Client: The target is a bacterial rhodanese-like domain-containing protein: MQTLTAEQLRRVIEGPQRVPVINVLDQDSYEQKHIPESVSVPLSEPNFVDQVDEQVSNCTDPVVVYCASSSCDASERAAEKLERAGFTGVRDFEAGVEGWAEAGYRLEGEGESRPN

The starting nanobody, numbered sequentially along its chain, is: QVQLVESGGGSVQAGGSLRLSCAASGSIFSTFFLGWYRQAPGKQRELVAAINTLGRPSYADFVKGRFTISRDNAKNTVYLQMNSLKPEDTAVYYCKALDVSRTGPDEDDYYWGQGTQVTVSS

The two are predicted to dock like this:
Amino acid sequence: MQTLTAEQLRRVIEGPQRVPVINVLDQDSYEQKHIPESVSVPLSEPNFVDQVDEQVSNCTDPVVVYCASSSCDASERAAEKLERAGFTGVRDFEAGVEGWAEAGYRLEGEGESRPN
Amino acid sequence: QVQLVESGGGSVQAGGSLRLSCAASGSIFSTFFLGWYRQAPGKQRELVAAINTLGRPSYADFVKGRFTISRDNAKNTVYLQMNSLKPEDTAVYYCKALDVSRTGPDEDDYYWGQGTQVTVSS
């Protein structure tokens, strides 16, 4: 299983190829704060693997998973589950939401901005 | 528990075709994410094709349109139609199933078949 840094993830998000970036925390946590351009697919959902599969064209396509911080193991467990299912392009952003913010990058969500 | 039994393997000349079948017992097949893997002697086991619970297929790059995965939930069977076979396709082919209806990080049920040999002669 491969990992990546915050700078590498920023380059992925800013790159010309669309790579799904998956927040594996609960929906409520995603709604409060998340990495821009990422989507919510909680690891706790019964159909987690199918939901991630809907985000890619092929289970061999690149996909990034992340959770709250480097002390959160949910993204590693998510990546292992996907790899066991046959996904070959999974990368784990181990630093998570916290590491993204520590690198100086913006977060989105209800906790980060106030809607009108 | 689920048991998976592969069939349809054998020996074939290059350019030939084989159809692999994998029959499952003892569970609801419609909730399974299914795949075919292969392992040549001295090589790591590698994904060949996968098919989700709704029938959407995915393929490894080396397949290049030669193989087709399909599923028949009424018969609890997944198939791999292998056309334009090459000597490098020689391997043991394994069926794999993951029950995606289970929840939680430690509740996955992964099942492997025993494998079926495919030999492609030049």

Which site are we discussing?

Consultant: Mainly the helices and loops spanning target Ser44 to Thr60 and Arg77 to Phe87. All structures and binding outcomes here are computed, not measured. Each design is compared with the parent, the best so far.

Client: What does p.Thr53Tyr in CDR2 do?

Consultant: The starting nanobody has no reliable pose, so Thr53 has no known partners. The design ranks worse and remains unplaced, leaving no contacts to explain why.

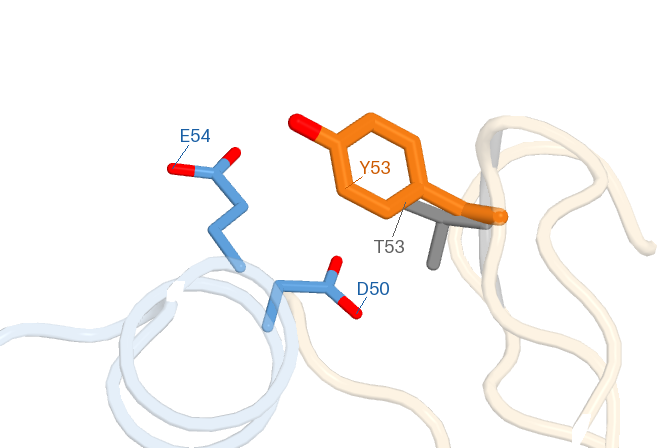
p.Thr53Tyr near target Asp50 and Glu54, with the old side chain gray, the new one orange and target residues blue. Here and below, any dashes link polar atoms that lie close in one sampled model; the text follows the consensus of the predictions, so the two can differ.

Client: And p.Asp108Tyr in CDR3?

Consultant: Asp108's contacts are equally unknown. Predicted affinity falls, and the pose stays uncertain.

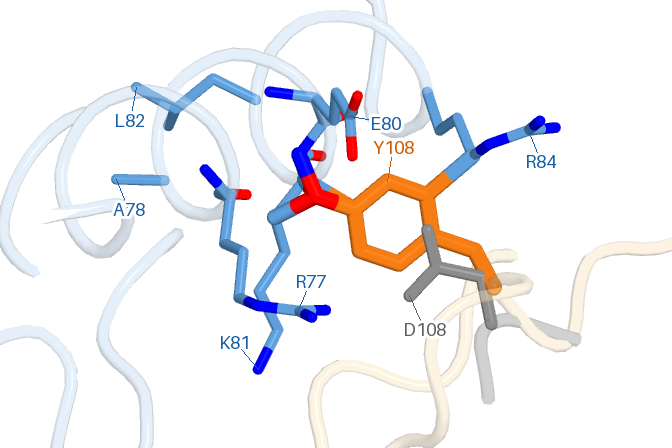
p.Asp108Tyr near target Arg77, Lys81 and Arg84, with the old binder overlaid on the new pose.

Client: What about p.Phe33His in CDR1?

Consultant: Phe33 cannot be placed either. This smaller, more polar ring is inferior by the score, again without a dependable pose.

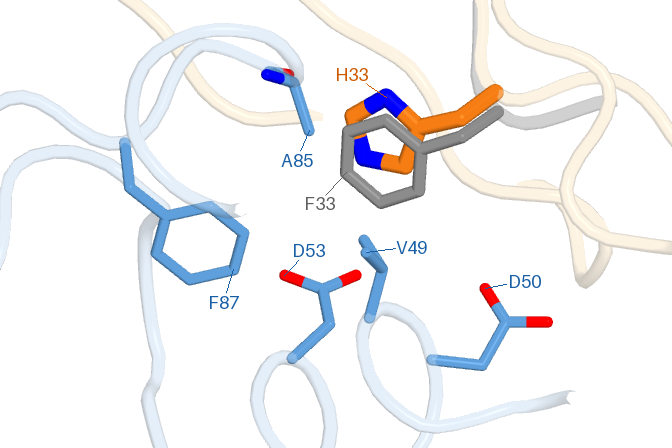
p.Phe33His near target Val49, Asp53, Ala85 and Phe87.

Client: How does p.Thr103Leu in CDR3 fare?

Consultant: Thr103 has no established partners. The design is predicted to bind worse, and its placement is still unresolved.

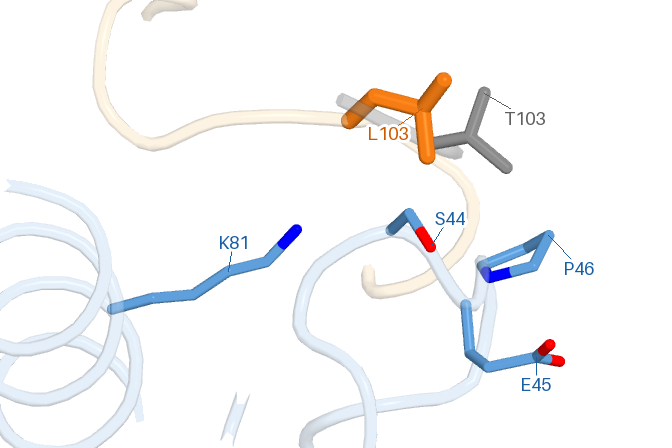
p.Thr103Leu near target Ser44, Glu45 and Pro46.

Client: And p.Tyr110Gln, in the same loop?

Consultant: Tyr110 has no assignable contacts. Predicted affinity rises sharply, and this becomes the parent. A credible pose appears, with Gln110 against target Arg84. A slimmer, flexible side chain may fit there more easily than a ring.

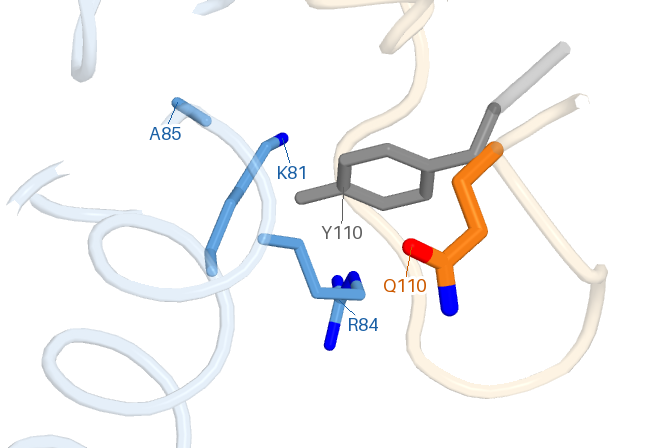
p.Tyr110Gln beside target Lys81, Arg84 and Ala85.

Client: What does p.Arg56Lys in CDR2 do?

Consultant: Arg56 forms a salt bridge with target Asp53 and hydrogen bonds to the target backbone at Asp53, Val56 and Ser57. The design ranks far better and is carried forward. Lysine keeps all but the Ser57 bond. Binder Asn52 gains a hydrogen bond to target Glu54, while binder Ser58 loses one to target Asn58 and binder Lys96 stops packing against target Arg84. The smaller charged tip may let CDR2 settle more comfortably.

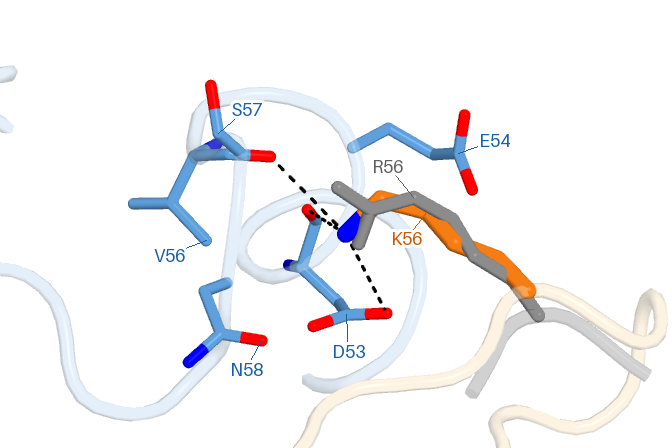
p.Arg56Lys beside target Asp53, Val56 and Ser57.

Client: Suppose we combine p.Phe33Trp, p.Asn52Lys and p.Thr53Arg?

Consultant: Phe33 rests on target Val49, Asp53, Ala85 and Phe87. Asn52 hydrogen-bonds to target Asp53 and Glu54, and binder Thr53 packs against target Asp50, bonding through both backbone and side chain. Predicted affinity falls steeply, and no reliable pose survives. Long cations may disrupt those short polar links despite the acidic surface, but no single edit can be blamed.

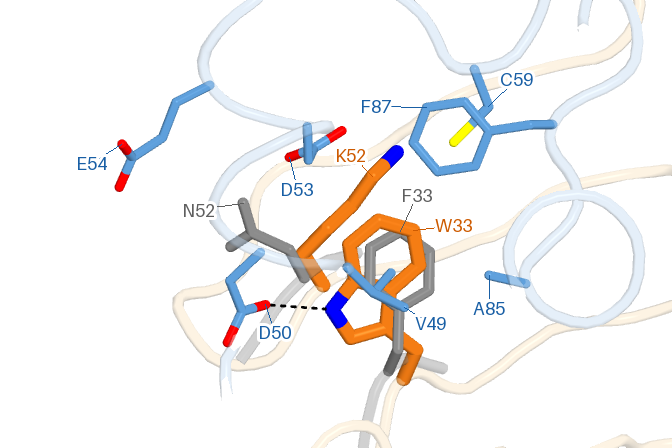
p.Phe33Trp and p.Asn52Lys near target Val49, Asp50, Asp53 and Glu54.

Client: And p.Phe33Tyr with p.Leu54Arg and p.Val100Gly?

Consultant: Phe33 sits as before, Leu54 in CDR2 grazes target Asp50 and Glu54, and Val100 in CDR3 packs against target Val49. The trio is predicted to boost binding and becomes the parent. Tyr33 keeps the ring's contacts except target Phe87, Arg54 still only grazes, and Gly100 brushes target Pro46 and Asn47. Binder Thr103 gains packing on target Ser44 and Glu45, and binder Pro105 on target Arg77. Glycine may let CDR3 reposition, though the credit cannot be divided.

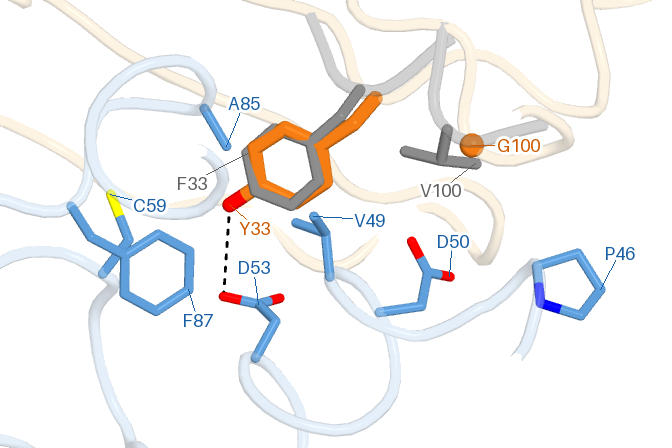
p.Phe33Tyr and p.Val100Gly near target Pro46, Val49, Asp53 and Ala85.

Client: What happens with p.Tyr33Met?

Consultant: Tyr33 lies against target Val49, Asp53 and Ala85. The design ranks worse. Methionine only skims these and target Phe87, while CDR3 loses its packing on target Glu45 and Arg77. A broad ring probably fills this largely nonpolar patch better.

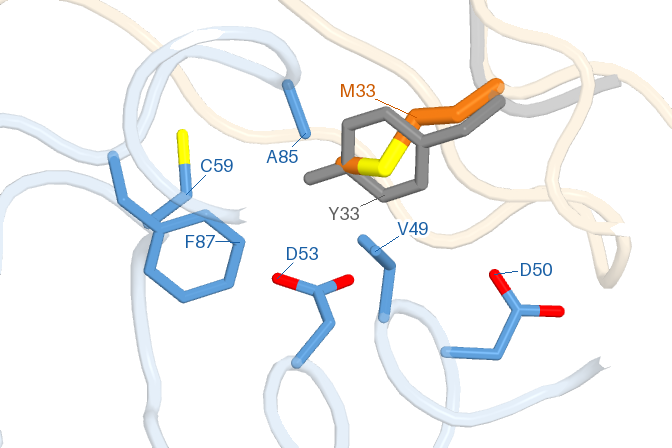
p.Tyr33Met near target Val49, Asp53, Ala85 and Phe87.

Client: What about p.Tyr33Trp, p.Ser101Met and p.Gln110Ser together?

Consultant: Tyr33 covers that patch, Ser101 in CDR3 brushes target Pro46, and Gln110 leans on target Arg84. Predicted affinity is about unchanged, so the parent stays. Trp33 adds target Cys59 and Phe87 and a hydrogen bond to the Ala85 backbone. Met101 packs against target Pro46, and binder Leu98 reaches target Arg84, which Ser110 hardly contacts. Gains and losses may cancel. Tryptophan's fit here suggests the CDR2 edits caused the earlier loss of pose.

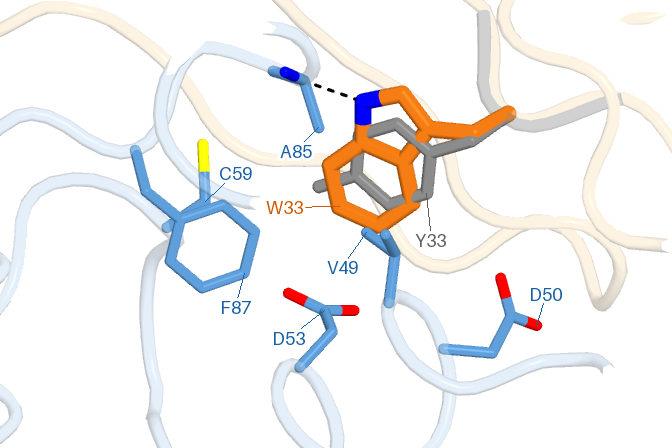
p.Tyr33Trp near target Val49, Cys59, Ala85 and Phe87.

Client: And p.Ser58Asn in CDR2?

Consultant: Ser58 packs against target Asn58 and Cys59 and bonds to the latter's backbone. The design ranks about level and is not kept. Asparagine retains those contacts and adds a hydrogen bond to target Asp53. Binder Asn52 and Lys56 also pack against that aspartate, but Lys56 loses its bond to target Val56, perhaps an even trade.

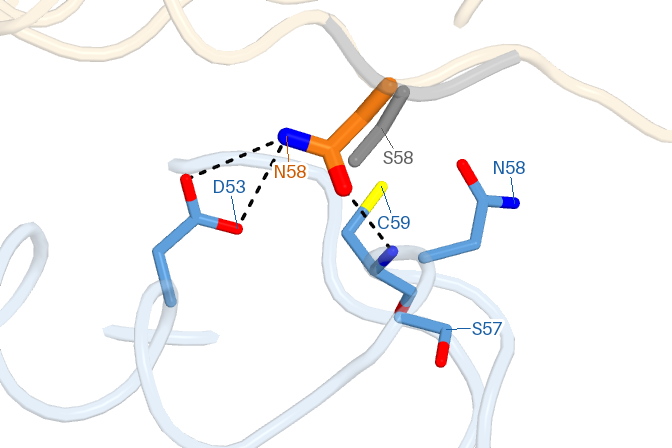
p.Ser58Asn beside target Asp53, Asn58 and Cys59.

Client: What does p.Lys56Arg do in this parent?

Consultant: Lys56 pairs with target Asp53 and bonds to the backbone there and at Val56. The reversal is predicted to diminish binding, although arginine regains the bond to target Ser57. Both comparisons favor lysine, for reasons the contacts alone do not reveal.

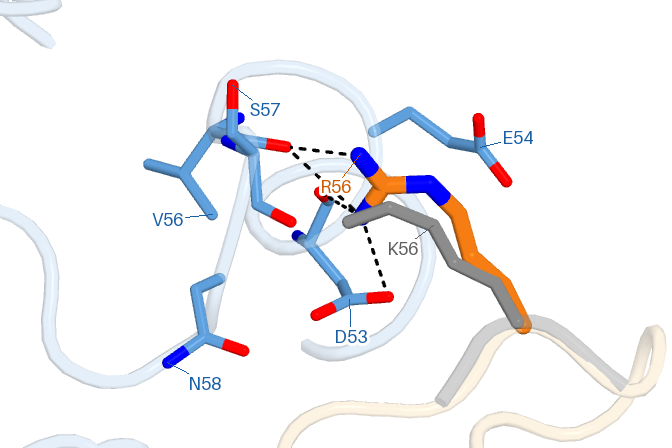
p.Lys56Arg beside target Asp53, Val56 and Ser57.

Client: How about p.Leu98Met in CDR3?

Consultant: Leu98 sits against target Val49 and Ala85. The score is essentially unchanged, and the parent stands. Methionine exchanges target Val49 for Arg84, while the backbone of binder Gly104 gains bonds to target Leu43 and Lys81. Either hydrophobic side chain seems to serve.

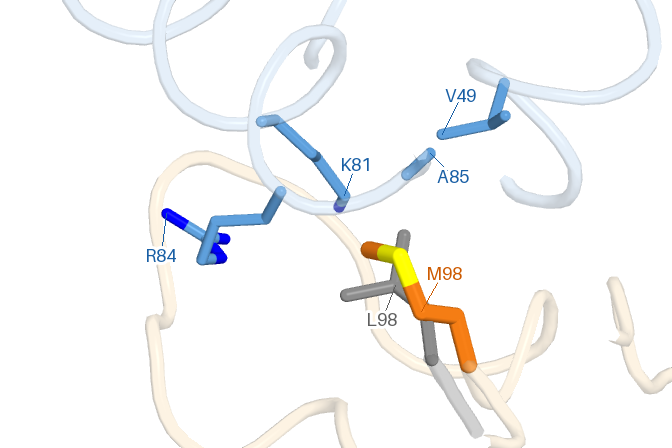
p.Leu98Met near target Val49, Arg84 and Ala85.

Client: And p.Leu98Glu?

Consultant: Starting from that same leucine packing, the design is predicted to bind worse. Glutamate forms a salt bridge with target Lys81 but gives up the nonpolar contacts. Binder Arg102 loses its backbone bond to that lysine, and binder Pro105 leaves target Arg77. The charge pair apparently cannot repay these losses.

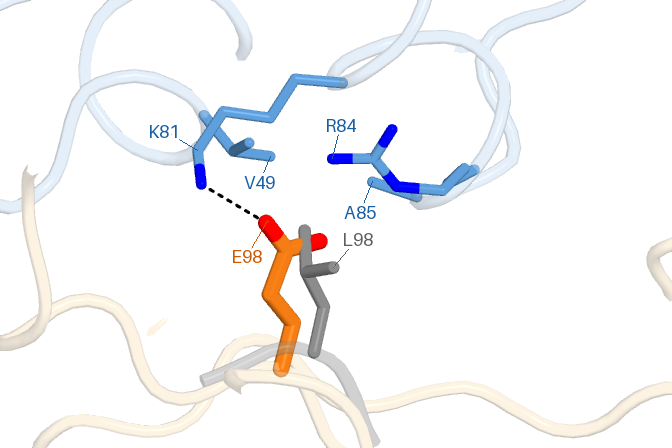
p.Leu98Glu near target Val49, Lys81 and Ala85.

Client: What of p.Asn52Gln, p.Tyr59Lys and p.Asp109Arg together?

Consultant: Asn52 packs against target Asp50 and bonds to target Asp53 and Glu54. The backbone of Tyr59 in CDR2 bonds to target Asn58, and Asp109 in CDR3 forms a salt bridge with target Arg84. The design is far inferior by the score, with no trustworthy pose. Arg109 could repel target Arg84, and Gln52 may be too long, but neither is isolated.

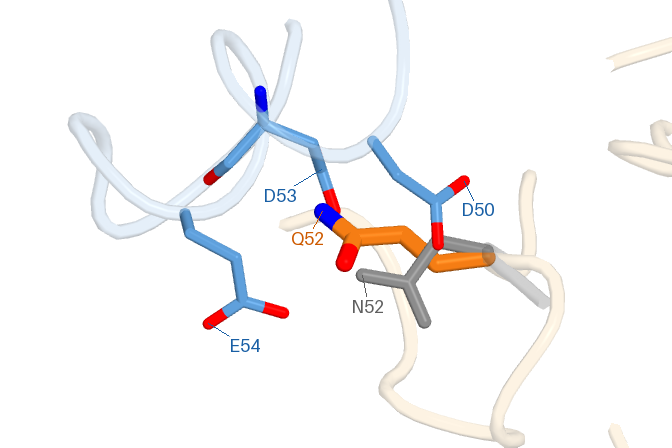
p.Asn52Gln near target Asp50, Asp53 and Glu54, with the variant overlaid on the earlier design's pose.

Client: And p.Tyr59Thr alone?

Consultant: Tyr59 meets target Asn58 through its backbone. Predicted affinity holds about steady, and the parent is retained. Threonine preserves the bond, which presumably needs no particular side chain.

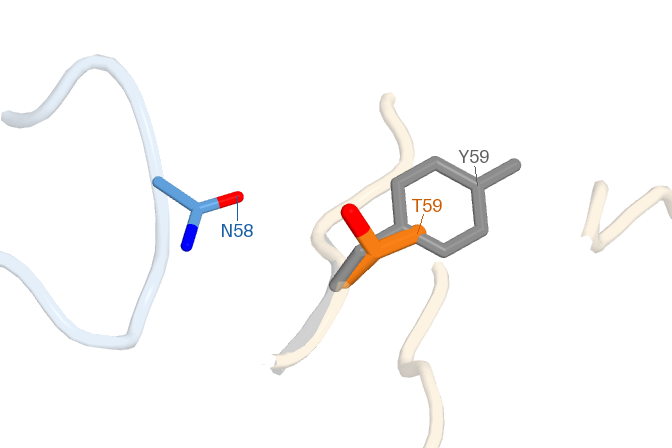
p.Tyr59Thr beside target Asn58.

Client: Which design is best overall?

Consultant: The one carrying p.Phe33Tyr, p.Leu54Arg, p.Arg56Lys, p.Val100Gly and p.Tyr110Gln. It ranks far better than the start, with a confidently predicted interface: QVQLVESGGGSVQAGGSLRLSCAASGSIFSTFYLGWYRQAPGKQRELVAAINTRGKPSYADFVKGRFTISRDNAKNTVYLQMNSLKPEDTAVYYCKALDGSRTGPDEDDQYWGQGTQVTVSS

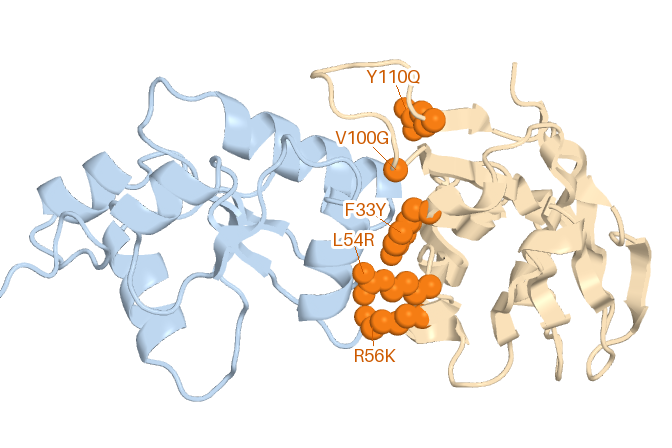
The final complex, with the target pale blue, the binder pale orange and side chains differing from the start as orange spheres.

Client: So what does this target want from a binder?

Consultant: The predictions favor a large aromatic ring at binder position 33 and leucine or methionine at 98, covering the patch around target Val49 and Ala85. The acidic stretch of target Asp50, Asp53 and Glu54 appears to suit short polar residues at binder 52 and 53, with lysine at 56. Serine or asparagine at binder 58 and the backbone at 59 hold the adjoining loop.

Around target Arg84, the favored arrangement has binder Gln110 packing, Asp109 pairing charges and Lys96 bonding to the backbone. Binder Arg102, Thr103 and Pro105 extend CDR3's contacts, while framework Tyr37 and Leu47 meet target Gly86.

The predictions argue against methionine or histidine at binder 33, arginine at 56, glutamate at 98 and tyrosine at 110. Longer residues at 52 and 53 and charge reversal at 109 are also suspect, although the evidence comes mostly from combined edits.